# Replacements in a nanobody against a ShlB/FhaC/HecB family protein

An arginine stood out on the strands of the site, a positive charge between a histidine-rich patch and a pair of tyrosines. It belonged to the target, a ShlB/FhaC/HecB family hemolysin secretion/activation protein from uncultured Phascolarctobacterium sp. All structures and binding outcomes described here were computed by a prediction model, and none was measured.

Target, possibly a single domain: GTYHKFNTDVNHIQMLGHAVNLHVNLHSQLASKDLDGSEQFSLGGADGVRAYPQGEASGSNGYQATAELRCATPITNLSLATFIDWGEVEVSKNIGERRNLAGWGVGVQYAKPNDYYLRVDYARKINGEAYQSEENDKNGRIWFLAYKLF

Starting nanobody: QVQLQESGGGLVQAGGSLRLSCAASGQTSSLLGMGWFRQAPGKEREFVALINFSYGDTYYADSVQGRFTISRDNAETTVYLQMNSLKPEDTAVYYCAAERYIGKRGHPELLYWGQGTQVTVSS

The predicted pose of the binder on its target:
């Protein structure tokens, strides 16, 4: 049937000094009806609220935001990060269930120009909401991200 | 994919001016900013200037503050570095670099770099 889906992405980088910057990101989705899983907004994982597992919460309406401070190191191409992630989704319009997830963390990244980008993050929960997608609840998670540039 | 092409380098006497250009092509709609770095022989590459595309904010190294101006073409993804009151210490290869986010969240990094253009300031 007919439906409407709107996505918004906002990114901003603020330089705070020669070696320090702040990146703020907001990603959101609004839809007129419940969507199937392939079109839903997902919160957990390496590109989501990093304290929570991939697929922890999904819904047709939601937002995710990150504030990340990054600092260059004396080692060429290597920088350190600290961040806060948060987000909320409406799991079902019929029931009105909402999930609110938040976490903080640290990361390290290596970016070789015109070649590749590597990132490792460690993140912990802020609000302490228990996992629904895993039997064993955890306070912290590690993520690895790699991209090859061509 | 994004490619960066610098131009405008050359030989100039101390006290003179040059204007460098960097044209970006390819998938430029996802770029968050562009800037300039330089490297003199035997030295590490150093930051010169950066322009953020969101609000047009500009940032400069202390060594060039007040002498260099970075700006952007509104219609194209081209960034300029106007270099005034040049000193022999400004002699270097000048590289253009661009920031792009990666993934859904965006991990902005200076991921794309040009080949460089030589600037030589004679005394």
């Amino acid at each position: 049937g007919t439906y409407h889906k709107f996505n918004t992405d906002v990114n901003h980088i603020q330089m705070l000094g020669h070696a320090v910057n702040l990146h703020v990101n907001l990603h959101s989705q609004l839809a007129s009806k419940d969507l199937d899983g392939s079109e839903q907004f997902s919160l957990g994982g390496a590109d989501g609220v990093r304290a929570y597992p991939q697929g922890e919460a999904s819904g047709s309406n939601g937002y995710q935001a990150t504030a990340e401070l990054r600092c260059a190191t004396p080692i060429t191409n290597l920088s350190l990060a600290t961040f806060i992630d948060w987000g909320e989704v409406e799991v079902s319009k019929n029931i009105g269930e909402r999930r609110n997830l938040a976490g903080w963390g640290v990361g390290v990244q290596y970016a070789k120009p015109n070649d590749y980008y590597l990132r490792v993050d460690y993140a912990r929960k802020i609000n302490g909401e228990a996992y629904q997608s895993e039997e064993n609840d955890k306070n912290g998670r590690i993520w690895f991200l790699a991209y090859k540039l061509f | 994919q994004v490619q960066l092409q610098e131009s405008g380098g050359g030989l100039v006497q101390a006290g003179g001016s040059l204007r460098l250009s960097c044209a970006a092509s390819g998938q430029t709609s996802s770029l968050l900013g562009m800037g300039w770095f330089r490297q003199a022989p035997g030295k590490e590459r150093e930051f010169v200037a950066l322009i953020n595309f969101s609000y047009g904010d500009t940032y400069y190294a202390d060594s060039v503050q007040g002498r260099f101006t970075i700006s952007r073409d509104n219609a194209e993804t081209t960034v300029y570095l106007q270099m005034n009151s040049l000193k022999p210490e400004d002699t270097a290869v000048y590289y253009c670099a661009a920031e792009r986010y990666i993934g859904k969240r965006g991990h902005p990094e200076l991921l794309y770099w040009g080949q460089g253009t030589q600037v030589t300031v004679s005394s």

That arginine, R70, began in a salt bridge with E109 in the nanobody's CDR3, the loop that made most of the contacts. Each step placed replacements in the reference, meaning the best nanobody so far, and was compared with it. Numbering runs sequentially along each chain.

1. L32F in CDR1 came with Y101L in CDR3. L32 had no lasting contact, and Y101 rested on target N11. The pair came out behind in the prediction. No reliable pose emerged, and neither replacement could be singled out.

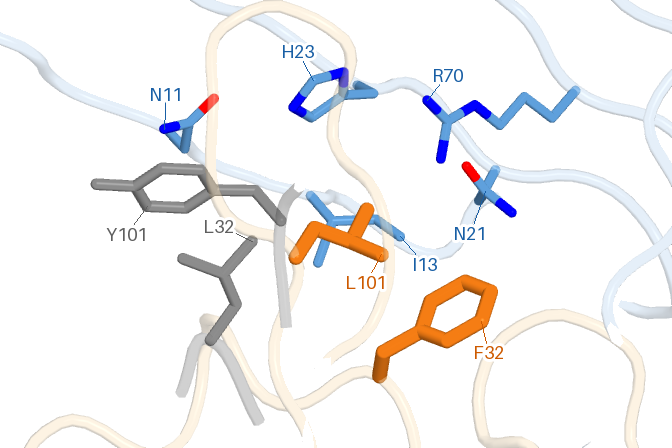
L32F and Y101L near target N11, I13 and H23, with old side chains gray, new ones orange and target residues blue. Each close-up shows one of several predicted models, with close polar atoms joined by dashes; the text follows the consensus of the predictions, so the two can differ.

2. D57S replaced a CDR2 aspartate that grazed target H12. Computed binding went up sharply, and this became the reference. The serine had no steady partner, but nanobody F37, Y55 and E99 gained contacts with target M15, V10 and N11, respectively. Removing a poorly paired charge may have let this face settle closer.

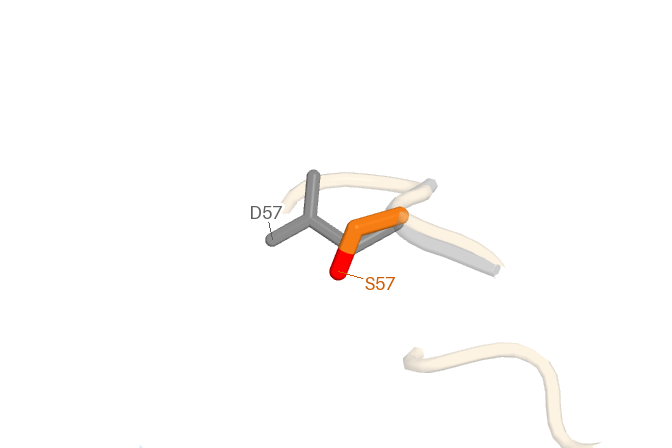
D57S, with the old nanobody laid onto the new pose.

3. E109V removed the glutamate that paired with target R70, hydrogen-bonded to target Q109 and lay against target A111 and Y117. The variant ranked higher and was carried forward. Valine kept only the Y117 contact, and nanobody Q1 left target F150. Perhaps the salt bridge had not repaid the cost of partly burying a carboxylate.

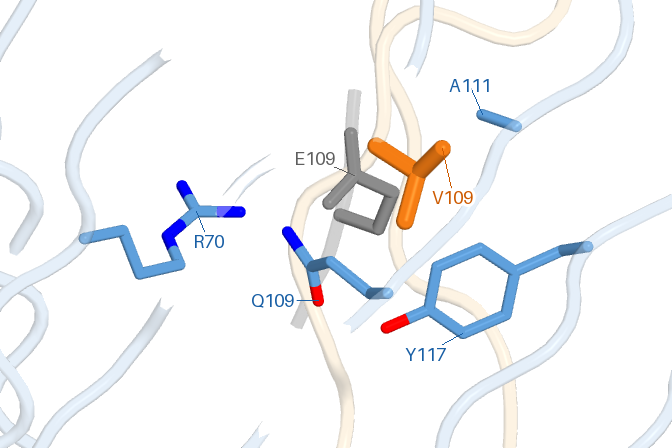
E109V among target R70, Q109, A111 and Y117.

4. H107P changed a CDR3 histidine lying against target Y117, R119 and L145. It was predicted to destabilize the complex severely. Proline retained Y117 and made a backbone hydrogen bond to target R70, but lost the other partners. Its shorter reach or restricted backbone could have been responsible.

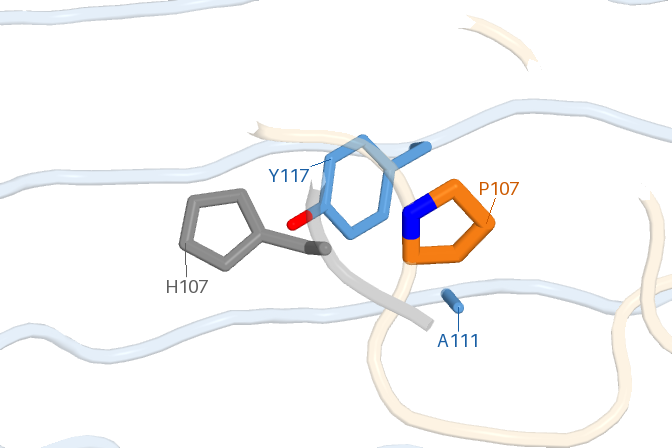
H107P beside target A111 and Y117, with the old nanobody laid onto the new pose.

5. Y55D replaced a CDR2 tyrosine that leaned on target H12 and hydrogen-bonded to it. Computed binding went down. Aspartate only brushed H12, and the pose shifted: nanobody L32 and N52 reached target I13, while I102 lost target Y117 and P108 lost target H23 and R70. The ring probably helped hold the whole nanobody in register.

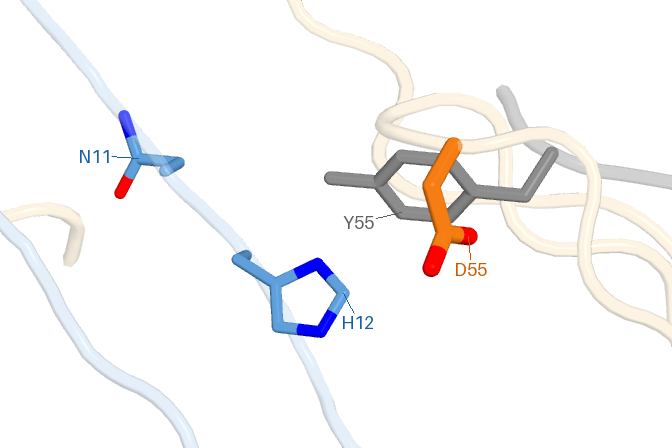
Y55D next to target N11 and H12.

6. P108Y exchanged a CDR3 proline that sat on target H23, its backbone hydrogen-bonded to target R70. The design ranked far lower. Tyrosine kept both interactions and added packing and a hydrogen bond with target N11, so the contacts did not explain the drop. The loop may have needed proline's rigidity.

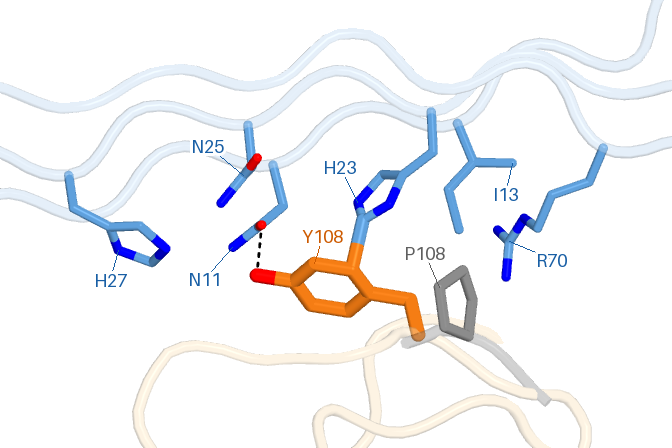
P108Y with target N11, H23 and R70.

7. Y101W and I102V altered CDR3 neighbors, the first touching target N11 and the second target Y117 and Y147. Together they came out far behind in the prediction. Tryptophan spread across target N11, H23, N25 and H27, and valine kept both tyrosines. Extra bulk or thinner packing might have been at fault, but the two were not separated.

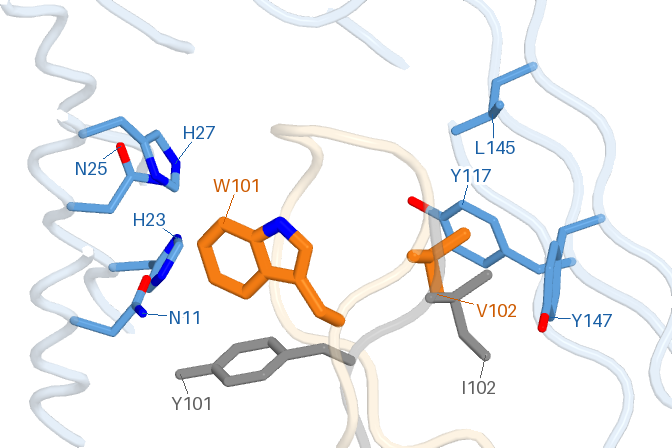
Y101W and I102V facing target N11, H27, Y117 and Y147.

8. V109M lengthened the side chain resting on target Y117. It was expected to hurt binding greatly. Methionine touched target Q109 as well as Y117, and contacts appeared elsewhere. Glutamate had also reached Q109 and also trailed valine, which suggested that compactness mattered here beyond the absence of charge.

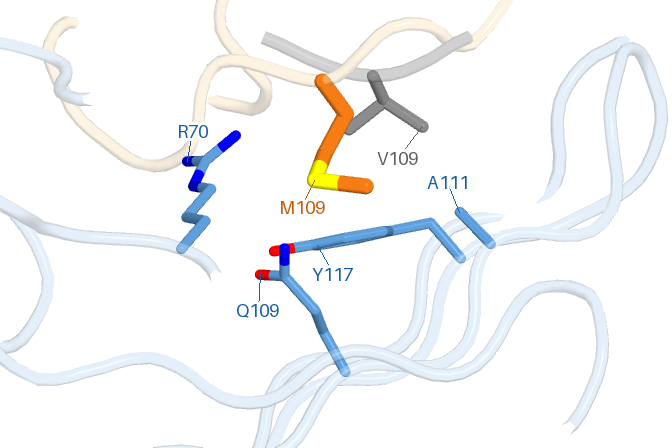
V109M among target R70, Q109, A111 and Y117.

9. K104D reversed the charge of a CDR3 lysine that scarcely reached target D47. Computed binding was essentially unchanged, and the reference stayed. Aspartate made a backbone hydrogen bond to D47 while bringing like charges together, effects that may have cancelled.

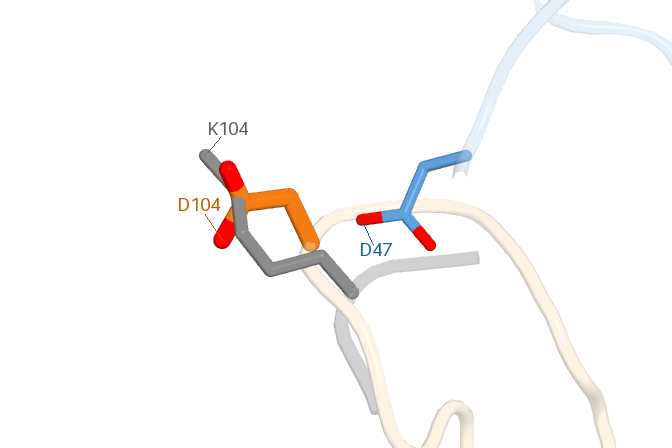
K104D beside target D47.

10. Y59G in CDR2 was combined with G103T in CDR3. Y59 skimmed target Q14, and G103 had no regular partner. The pair came out ahead in the prediction, and both were kept. Glycine made no steady contact, whereas threonine hydrogen-bonded to target D47 and fitted against it and L145. Nanobody N52 also gained hydrogen bonds to target H12 and the I13 backbone. Threonine's hydroxyl and methyl seemed suited to its mixed surroundings, but either replacement could have supplied the gain.

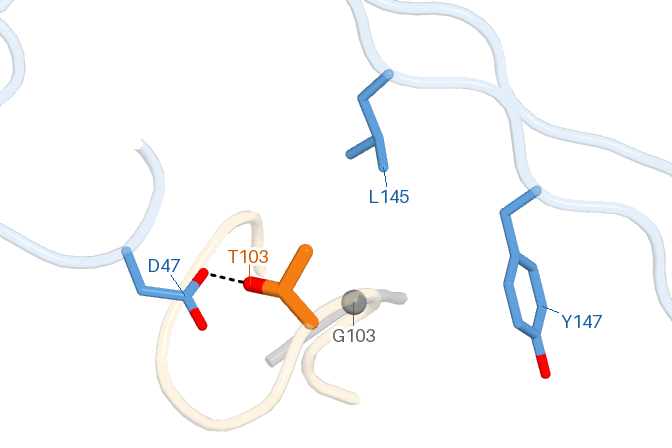
G103T with target D47, L145 and Y147.

11. L50A shortened a CDR2 leucine lying on target I13, and G106D replaced a CDR3 glycine at the edge of target D47. Computed binding fell steeply. The model found no dependable pose. Lost hydrophobic packing and repulsion from D47 were both plausible causes.

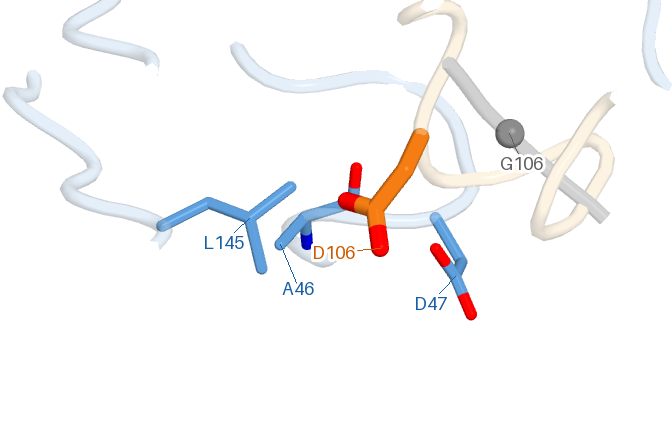
G106D near target A46, D47 and L145, with the variant laid onto the earlier pose.

12. L32Q changed the CDR1 leucine, which by then lay against target N11. The variant ranked far lower. As in step 1, it could not be placed with confidence. Leucine's size and nonpolar character may have supported the binding loops.

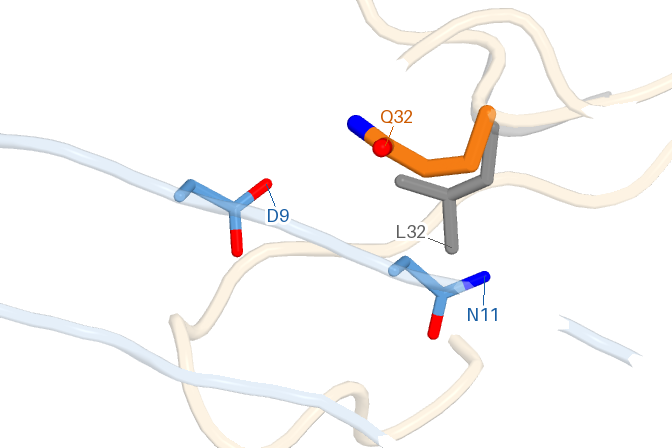
L32Q near target D9 and N11, with the variant laid onto the earlier pose.

13. R105Q replaced a CDR3 arginine that stretched along target H27 and F41, hydrogen-bonding to the target S42 backbone and, through its own backbone, to H27. Strong destabilization was predicted. Glutamine kept only the packing against H27, and nanobody S57 lost a hydrogen bond it had acquired with target H12. Glutamine was probably too short to span this patch.

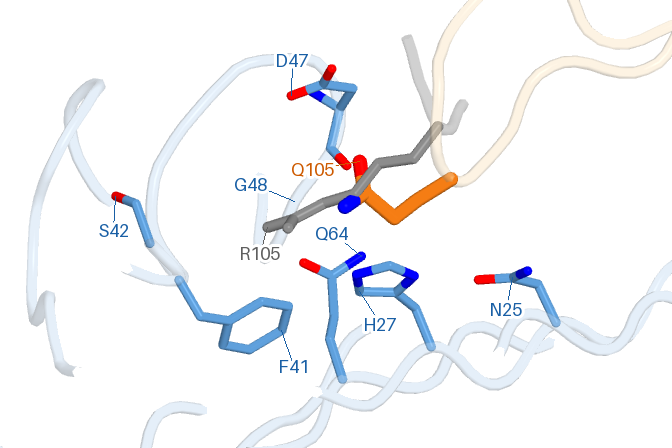
R105Q with target H27, F41 and S42.

14. R100Y put a ring in place of a CDR3 arginine hydrogen-bonded to target Y147. It came out far behind in the prediction. With no trustworthy pose, the cause stayed uncertain, though a rigid ring may have been unable to follow arginine's path.

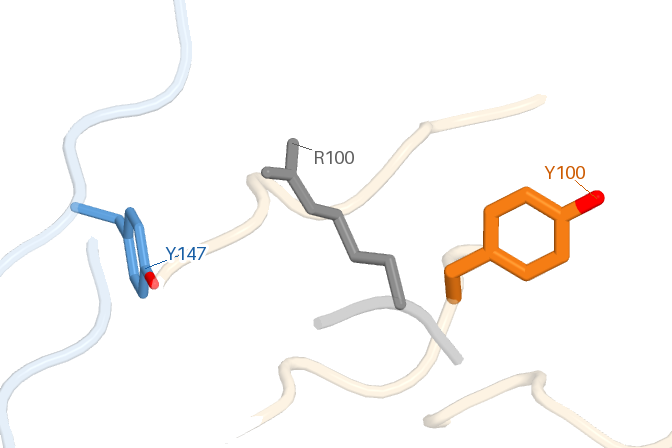
R100Y beside target Y147.

15. Y101R exchanged the tyrosine that now hydrogen-bonded to target D9 and touched both D9 and H27. It ranked about level with the reference and was not kept. Arginine formed a salt bridge with D9, which, with contacts gained by nanobody R100 and R105, apparently made up for the ring.

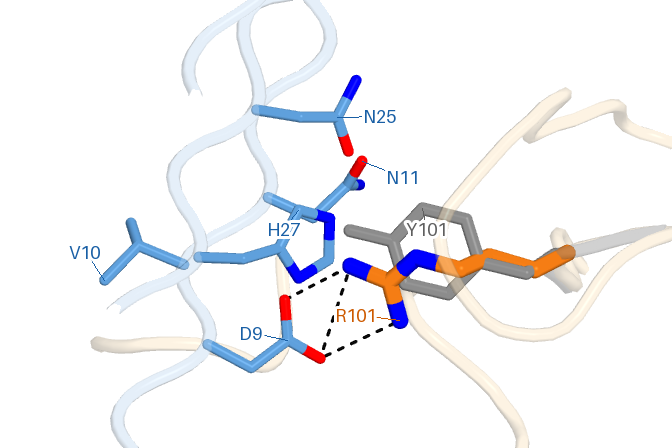
Y101R near target D9, N11 and H27.

16. I102Y was paired with P108N. I102 nestled among target Y117, L145 and Y147, while P108 met target H23 and R70. The combination was expected to hurt binding badly. Tyrosine retained only Y147, asparagine kept only the backbone bond to R70, and nanobody E99 and R100 lost hydrogen bonds to target N11 and Y147. CDR3 seemed to have loosened, through either replacement or both.

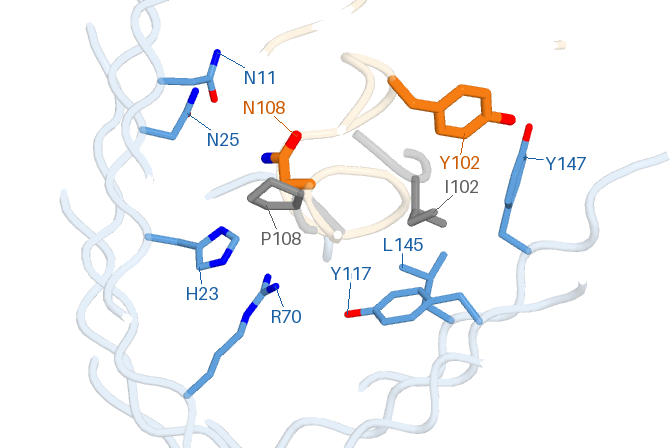
I102Y and P108N with target H23, R70, Y117, L145 and Y147.

The best design overall came from step 10. It carried D57S, Y59G, G103T and E109V, ranked far above the start, and had a confidently predicted interface.

Final nanobody: QVQLQESGGGLVQAGGSLRLSCAASGQTSSLLGMGWFRQAPGKEREFVALINFSYGSTGYADSVQGRFTISRDNAETTVYLQMNSLKPEDTAVYYCAAERYITKRGHPVLLYWGQGTQVTVSS

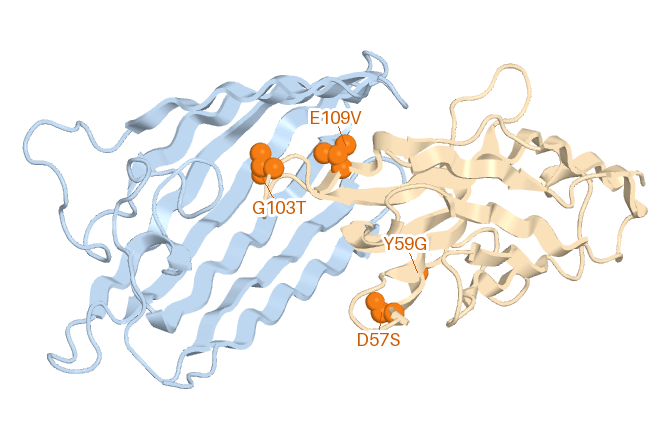
The whole final complex, with the target pale blue, the nanobody pale orange and side chains that differ from the start as orange spheres.

The predictions favored a binder whose CDR3 covered target Y117, L145 and Y147 with modestly sized side chains: isoleucine at 102, histidine at 107 and a compact valine at 109, even at the price of a salt bridge to target R70. They also favored proline at 108 against target H23, and long arginines at 100 and 105 reaching target Y147 and the H27, F41 and S42 patch. Threonine at 103, beside target D47, was favored in company with glycine at 59. Position 101 accepted tyrosine or arginine opposite target D9, and 104 tolerated either charge.

Outside CDR3, the preferred binder had leucine at 32, tyrosine at 55 and a small neutral serine at 57 along the target strand from V10 to I13, with its L50 on I13 and its framework F37 and F47 on target M15. The predictions argued against aspartate at 55 or 57, glutamine at 32 or 105, tyrosine at 100 or 108, proline at 107 and a long side chain at 109. They also gave no reason to add bulk merely to touch more of the target.